# Edits to a minibinder against a Magnetospirillum pentapeptide repeat protein

The binder covered a surface of neighbouring loops, bearing aromatic, aliphatic and polar side chains, on a pentapeptide repeat-containing protein from Magnetospirillum. All structures and outcomes were computed rather than measured, and real binding may differ.

Target sequence: MFEYQEDATLRINPPLVCLLTMLATSAWANDKENVNPSCQLVPEANCGWAELRKLKAPGIDLHDGQFMATRLDEAELAGANMSGSHLQLTNFYKANLRGVDFSQSHMHAVNLIGANLEGANLEGVNLLDANLSGANLKGAKIDRALWTAANLSGATWVDGRVCAQGSKGECR

Starting 64-residue binder: MKESIKKALEEAEKSDKDQFVMFKYEDVFIAFQNIGNKAIYAVFTPDGEIHKFKTLEEVEEFLK

The two are predicted to dock like this:
Amino acid sequence: MFEYQEDATLRINPPLVCLLTMLATSAWANDKENVNPSCQLVPEANCGWAELRKLKAPGIDLHDGQFMATRLDEAELAGANMSGSHLQLTNFYKANLRGVDFSQSHMHAVNLIGANLEGANLEGVNLLDANLSGANLKGAKIDRALWTAANLSGATWVDGRVCAQGSKGECR
Amino acid sequence: MKESIKKALEEAEKSDKDQFVMFKYEDVFIAFQNIGNKAIYAVFTPDGEIHKFKTLEEVEEFLK
Repeated sequence: MFEYQEDATLRINPPLVCLLTMLATSAWANDKENVNPSCQLVPEANCGWAELRKLKAPGIDLHDGQFMATRLDEAELAGANMSGSHLQLTNFYKANLRGVDFSQSHMHAVNLIGANLEGANLEGVNLLDANLSGANLKGAKIDRALWTAANLSGATWVDGRVCAQGSKGECR
Repeated sequence: MKESIKKALEEAEKSDKDQFVMFKYEDVFIAFQNIGNKAIYAVFTPDGEIHKFKTLEEVEEFLK
């Protein structure tokens, strides 16, 4: 099993023949201390508080994982499966989440500012207090999603209209 | 910081559970978890920054 340092140019699925060039986790600078060294990017992952900014992993299967308070800013996750995941306070600032399956996940207070959620599956998602300012939700599936107090200012709604500034809990 | 939040964080810190807890306070979120036998407190500010602390006193000082 390989675990790579945060580097946007690295592949997630290295061949087994590279096992002996194994990873070394360097000490994190400032607020990048590795709080959760057990994080592995697999289904049912235990990755709360992880530092995963700019992760490139389109199509990855991360269903039913724990990602509370994780940094995924600018991650490239198009088509990933994150269904049933705990994503409270996860940071997806400007992430590419096109077609991601978030169904049945917990996204309380998630940061989705400027994220691309085009065609994402948000069915049954809890988005209480989420920040979706400027996010693109065109074509997203939203049945049974909970939007209480979510910031939708400037977001592109599922039908393509732009939500008014001050939209909270609904696209006005 | 509200006394009810302070009490809840004190109770969470003393628990042997590793449950993630979070609270809304004014325009920030305060979160806590015991993870890997380490206590983590954090304040999530509206600008998208995460400010991590090891103790409740540091959180209270930050929020002054």

Each mutant was made from, and compared with, the best binder so far, termed the reference.

## Phe20→Gln/Lys52→Asp

Binder loop residue Phe20 lay against target Trp49, Met68, Ala69 and Leu89, while Lys52, on binder strand 4, grazed target Asp31 and Trp49. The prediction was a much worse binder. No reliable pose emerged, possibly because a polar amide suited the hydrophobic patch poorly, although the charge reversal may also have contributed.

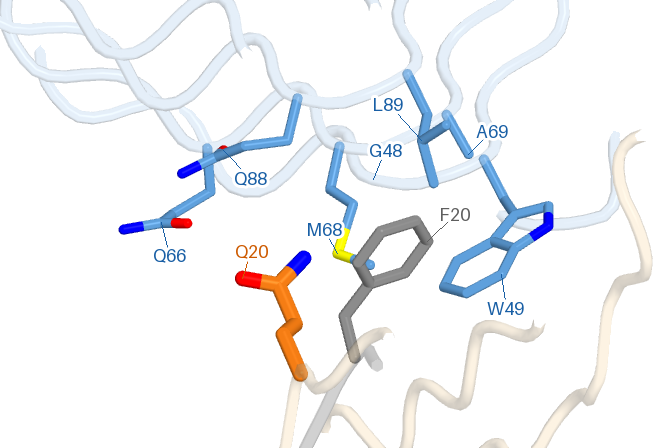
Phe20→Gln, with the old side chain gray, the new one orange, and target residues including Trp49, Met68 and Leu89 blue. Dashes in these pictures mark polar contacts in a single prediction; the text goes by what most predictions agree on, which may be fewer bonds.

## Met22→Asn/Lys52→Phe

Met22, on binder strand 1, touched target Gln88, Leu89 and His108; binder Lys52 was peripheral. With these edits, the binder was predicted to fall far short of the reference. It could not be placed with confidence, perhaps for want of methionine's flexible, nonpolar reach.

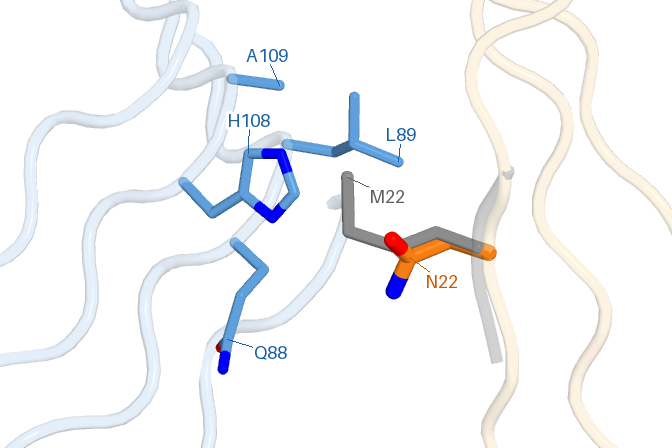
Met22→Asn near target Gln88, Leu89 and His108.

## Phe20→Leu/Phe29→Ile

Binder Phe20 covered the patch around target Met68, and Phe29, on binder strand 2, met target Leu89, Ala109 and Asp129. Together the edits produced a large loss in modelled binding. In a shifted pose, Leu20 kept only target Met68 and Leu89, and Ile29 only Leu89, suggesting that smaller hydrophobic groups could not replace the rings.

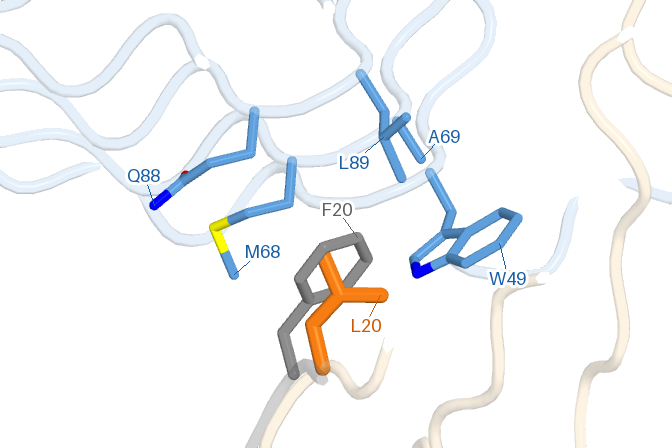
Phe20→Leu near target Trp49, Met68 and Leu89.

## Ile35→Thr/Ala42→Leu

Ile35 and Ala42, on binder strands 2 and 3, both rested on target Trp49. Their replacement was predicted to be a major setback. No dependable complex formed; leucine may have crowded the tryptophan.

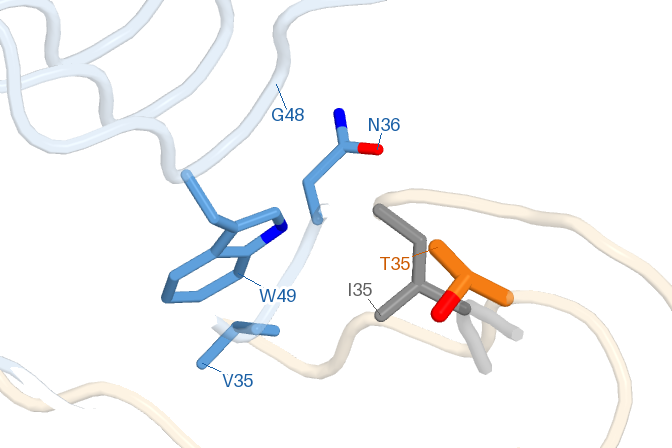
Ile35→Thr near target Val35, Asn36 and Trp49.

## Gly36→Gln/Ile50→Asp/Lys52→Arg

Binder loop residue Gly36 had no steady partner; on strand 4, Ile50 leaned on target Arg71 and Lys52 made only glancing contacts. The modelled mutant looked like a far better binder and became the reference.

The pose shifted, with Gln36 touching target Pro37 and Asp50 forming a salt bridge to target Arg71. Binder Arg52 hydrogen-bonded to the target backbone at Trp49 and Ala69. These contacts plausibly outweighed its repulsion from nearby Arg71, but no single edit could be credited.

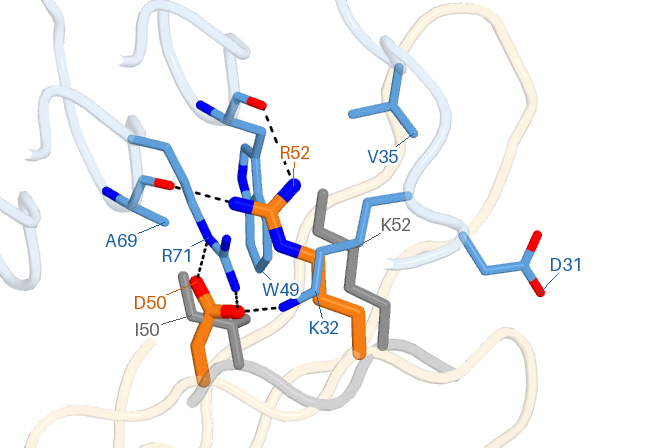
Lys52→Arg/Ile50→Asp near target Trp49, Ala69 and Arg71.

## Phe29→Tyr/Ala42→Gly

Binder Phe29 contacted target Leu89, His108, Ala109 and Asp129, and binder Ala42 met target Trp49. The computed result was a better binder, and both edits were carried forward.

Tyr29 kept the ring's packing and added hydrogen bonds to target His108 and Asp129. Gly42 scarcely reached target Trp49, which now met binder Phe44, while binder Lys24 lost its packing against target Asp129. The added hydroxyl, the extra room around the tryptophan, or both may have helped.

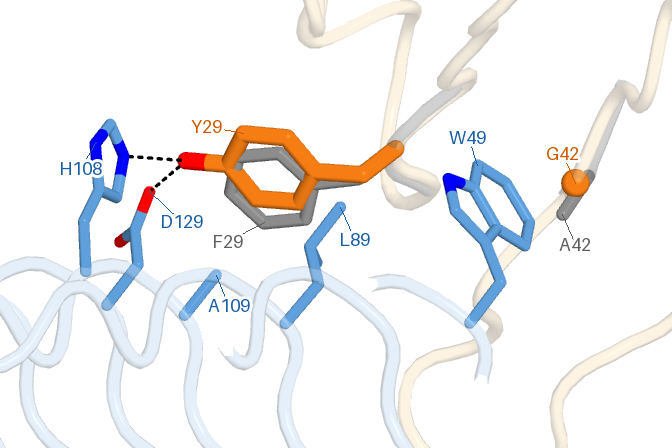
Phe29→Tyr/Ala42→Gly near target Trp49, His108 and Asp129.

## Phe20→Val/Tyr29→His

Binder Phe20 now covered target Trp49, Met68 and Ala69, and binder Tyr29 bonded to target His108 and Asp129. With both replaced, the binder was predicted to underperform the reference. The pose moved, Val20 retained only Met68, and His29 kept the Asp129 bond but lost His108, probably reflecting shorter reach.

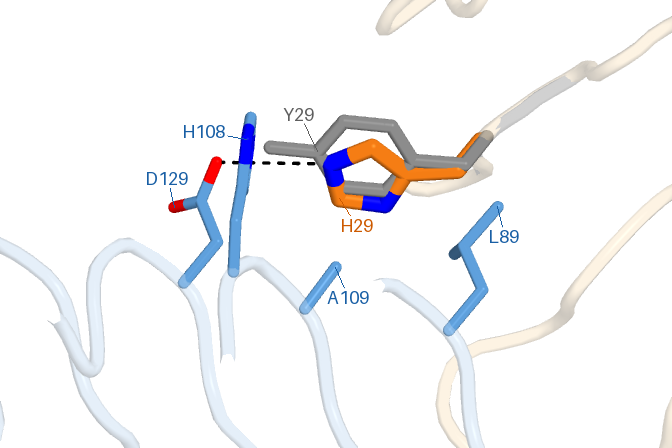
Tyr29→His near target Leu89, His108 and Asp129.

## Gln36→Trp/Arg52→Tyr

Binder Gln36 touched target Pro37, and binder Arg52 engaged the target backbone. Introduced into the reference, the edits caused a large loss in predicted binding. Trp36 hydrogen-bonded to target Asn36, but Tyr52 merely lay against target Trp49, so the missing backbone bonds were a likely cause.

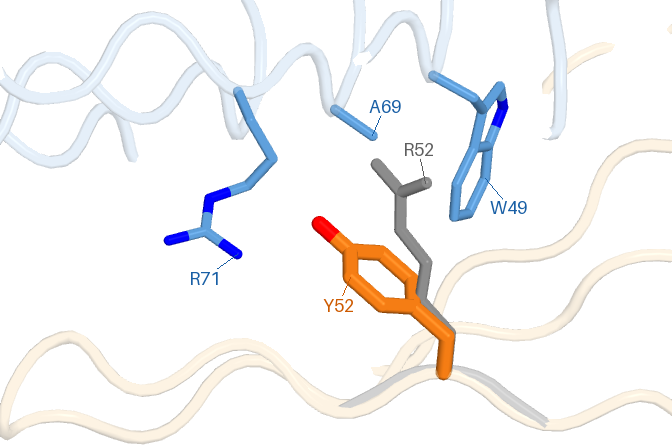
Arg52→Tyr near target Trp49, Ala69 and Arg71.

## Phe20→Gln/Ile40→Ala/Asp50→Ile

Binder Phe20 and strand 3 residue Ile40 both touched target Trp49, while binder Asp50 paired with target Arg71. The combination was expected to be a severe setback. In an altered pose, Gln20 met target Gln66 and Met68, Ala40 met target Val35 and Trp49, and Ile50 touched Arg71 without charge pairing. Losing both the ring and the salt bridge probably mattered.

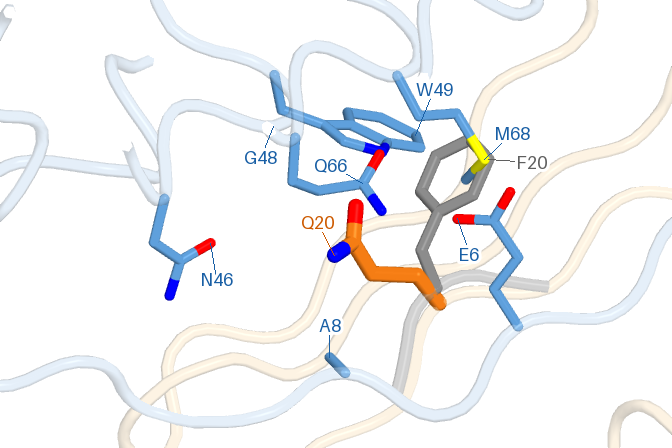
Phe20→Gln near target Trp49, Gln66 and Met68.

## Ile35→Met/Asp50→Val/Arg52→Lys

Binder Ile35 touched target Asn36 and Trp49, while binder Asp50 and Arg52 held target Arg71 and nearby backbone. This mutant looked like a worse binder in the prediction. Met35 preserved its contacts as the pose moved, but Val50 lost the salt bridge and Lys52 turned to the backbone of target Glu33. Positive charge alone apparently did not reproduce arginine's bonding.

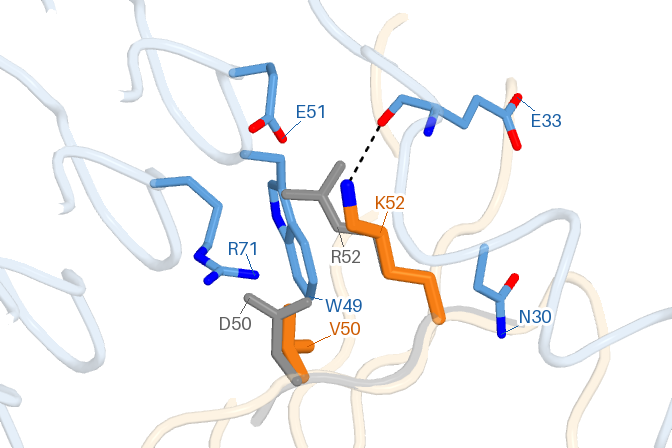
Arg52→Lys/Asp50→Val near target Glu33, Trp49 and Arg71.

## Tyr29→Asn/Gly42→Phe

Binder Tyr29 bridged target His108 and Asp129, and binder Gly42 sat just off target Trp49. The predicted outcome was a much poorer binder. No trustworthy pose was found; asparagine may have been too short, or phenylalanine too bulky.

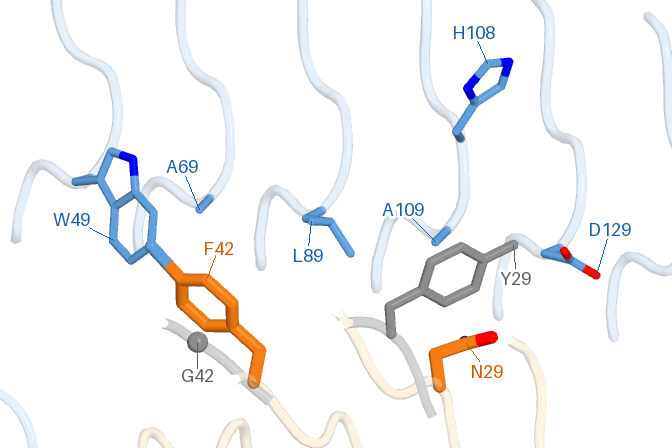
Tyr29→Asn/Gly42→Phe near target Trp49, His108 and Asp129.

## Met22→Ala/Phe44→Asp/Gly48→Tyr

Binder Met22 adjoined target Leu89, and Phe44, on binder strand 3, covered target Trp49, Ala69 and Leu89. The backbone of Gly48, on binder strand 4, bonded to target Asn111. So edited, the binder was predicted to trail the reference badly. Its placement was uncertain, plausibly because hydrophobic packing had been removed and a charge introduced.

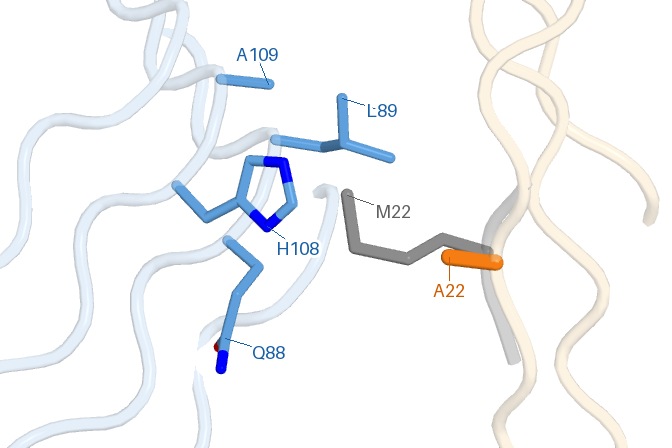
Met22→Ala near target Gln88, Leu89 and His108.

## Phe20→Tyr/Tyr41→Arg

Binder Phe20 lay on target Trp49, Met68 and Ala69, whereas Tyr41, on binder strand 3, only brushed Trp49. The edits produced a steep drop in computed binding. Tyr20 bonded to target Gln88 but left Trp49 and Ala69, seemingly a poor exchange. Arg41 remained marginal, so contacts did not explain any part it played.

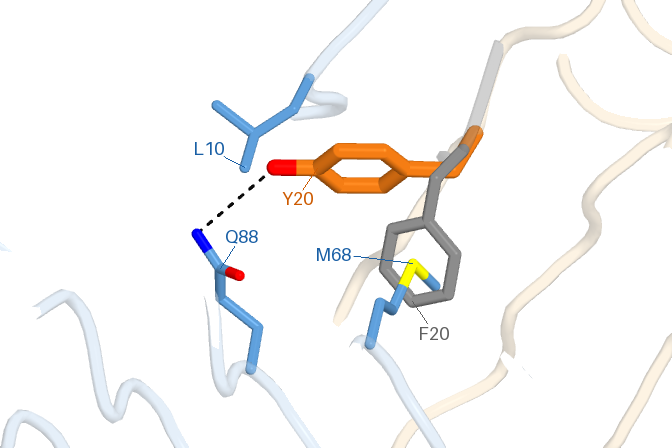
Phe20→Tyr near target Met68 and Gln88.

## Met22→Pro/Gln36→Gly/Asp50→Glu

Binder Met22, Gln36 and Asp50 met the target around Leu89, Pro37 and Arg71, respectively. Modelling marked these edits as a likely large setback. The pose shifted and Glu50 kept the salt bridge, but Pro22 hardly reached Leu89 and Gly36 released Pro37. Proline may also have disturbed its strand.

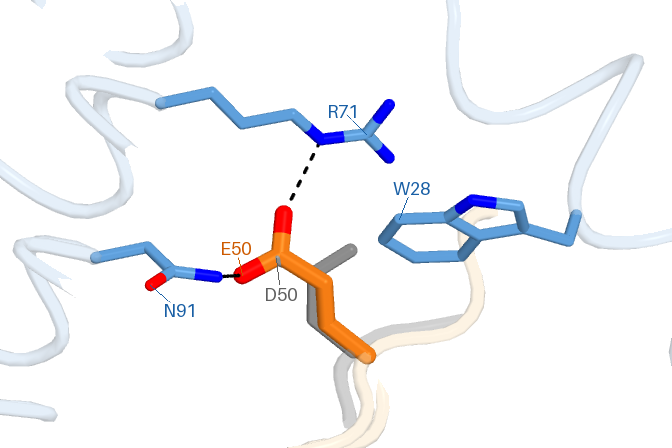
Asp50→Glu near target Arg71 and Asn91.

## Ile40→Ala/Phe44→Ser

Binder Ile40 and Phe44 both contacted target Trp49, with Phe44 extending to target Ala69 and Leu89. The modelled mutant appeared far weaker than the reference. It had no convincing pose, consistent with the removal of much nonpolar surface.

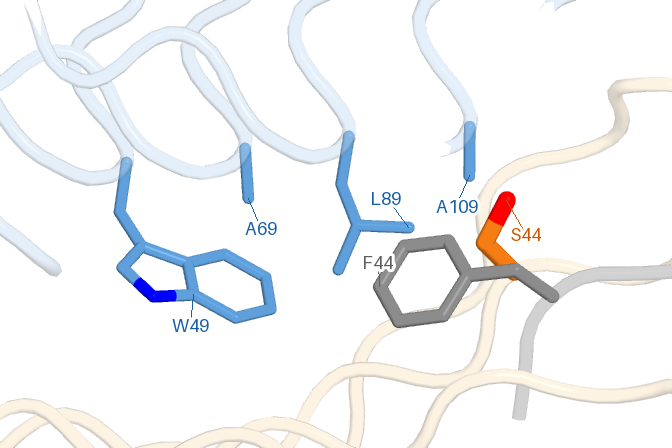
Phe44→Ser near target Trp49, Ala69 and Leu89.

## Ile40→Val/Phe44→Tyr/Gly48→Ser

Binder Ile40 and Phe44 bordered target Trp49, and binder Gly48 bonded to target Asn111. The prediction was a worse binder. Val40 kept its contact and Ser48 added a bond to target Asn131, but the backbone of binder Pro46 lost its own bond there. Tyr44 retained only target Leu89, suggesting that its hydroxyl fitted poorly.

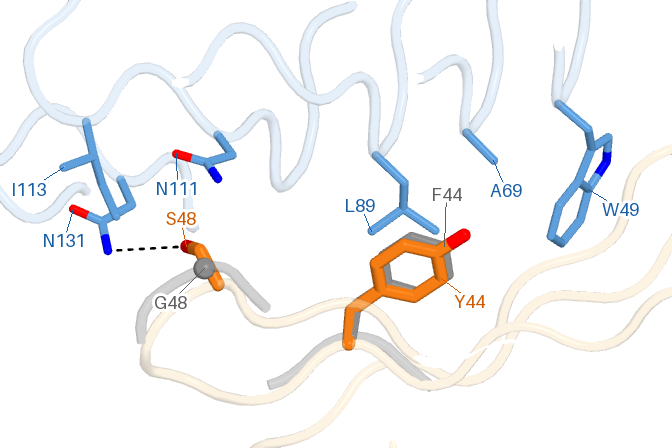
Phe44→Tyr/Gly48→Ser near target Leu89, Asn111 and Asn131.

## Phe20→Tyr/Gln36→Phe

In the binder's loops, Phe20 touched target Trp49, Met68 and Ala69, and Gln36 touched target Pro37. With these edits, the binder was expected to underperform the reference. Phe36 spread across target Asn36, Pro37 and Ser38, but Tyr20 lost Ala69, again hinting that a hydroxyl was unwelcome there.

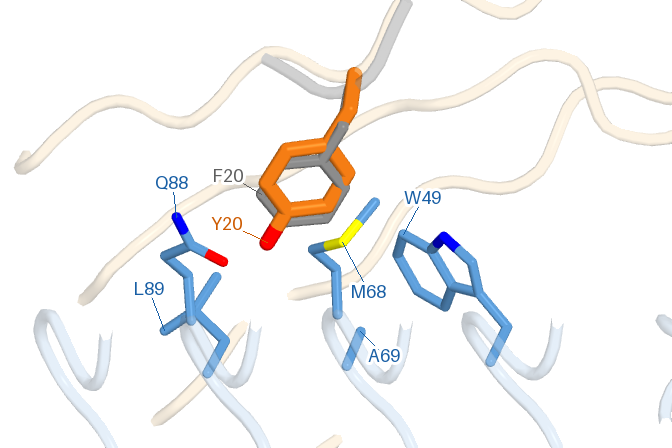
Phe20→Tyr near target Trp49, Met68 and Ala69.

## Gln33→Trp/Asp50→Glu/Arg52→Val

Gln33, on binder strand 2, touched and hydrogen-bonded to target Trp49; binder Asp50 and Arg52 engaged target Arg71 and nearby backbone. The edits brought a large loss in predicted binding. In a shifted pose, Glu50 kept the salt bridge, while Trp33 and Val52 touched Trp49 without hydrogen bonds and binder Ile35 lost its contacts. Packing apparently could not replace those bonds.

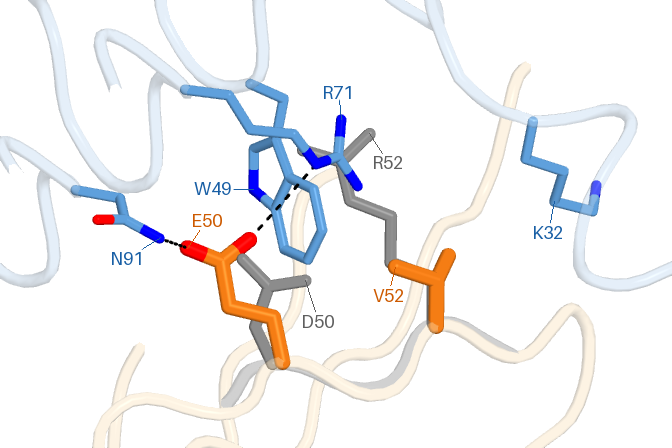
Arg52→Val/Asp50→Glu near target Trp49, Arg71 and Asn91.

## The final design and the target's preferences

The best design carried Phe29→Tyr/Gly36→Gln/Ala42→Gly/Ile50→Asp/Lys52→Arg. It was predicted to bind far better than the start, with a confidently modelled interface.

Final sequence: MKESIKKALEEAEKSDKDQFVMFKYEDVYIAFQNIQNKAIYGVFTPDGEDHRFKTLEEVEEFLK

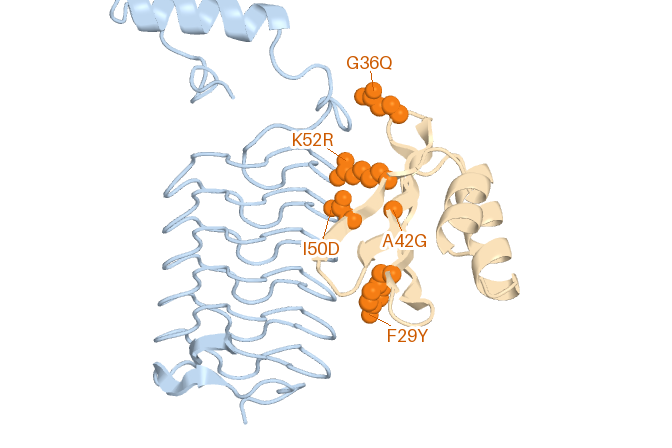
The final complex, with the target pale blue, the binder pale orange and side chains that differ from the start as orange spheres.

The predictions favored hydrophobic cover over target Trp49, Met68, Ala69 and Leu89, supplied by binder Phe20, Met22, Ile35, Ile40 and Phe44, with a very small residue at binder position 42. Around this core they favored matched polar groups on the binder: Tyr29 for target His108 and Asp129, Gln33 for target Trp49, Asp50 for target Arg71, and Arg52 for the target backbone.

Predicted binding fell in mutants that made binder positions 20, 22 or 44 smaller or more polar, added bulk at 42, or removed the acid at 50 or the arginine at 52. Because every mutant combined edits, these preferences remained inferences. Overall, the predictions favored preserving the aromatic core and adding hydrogen bonds only where its packing survived.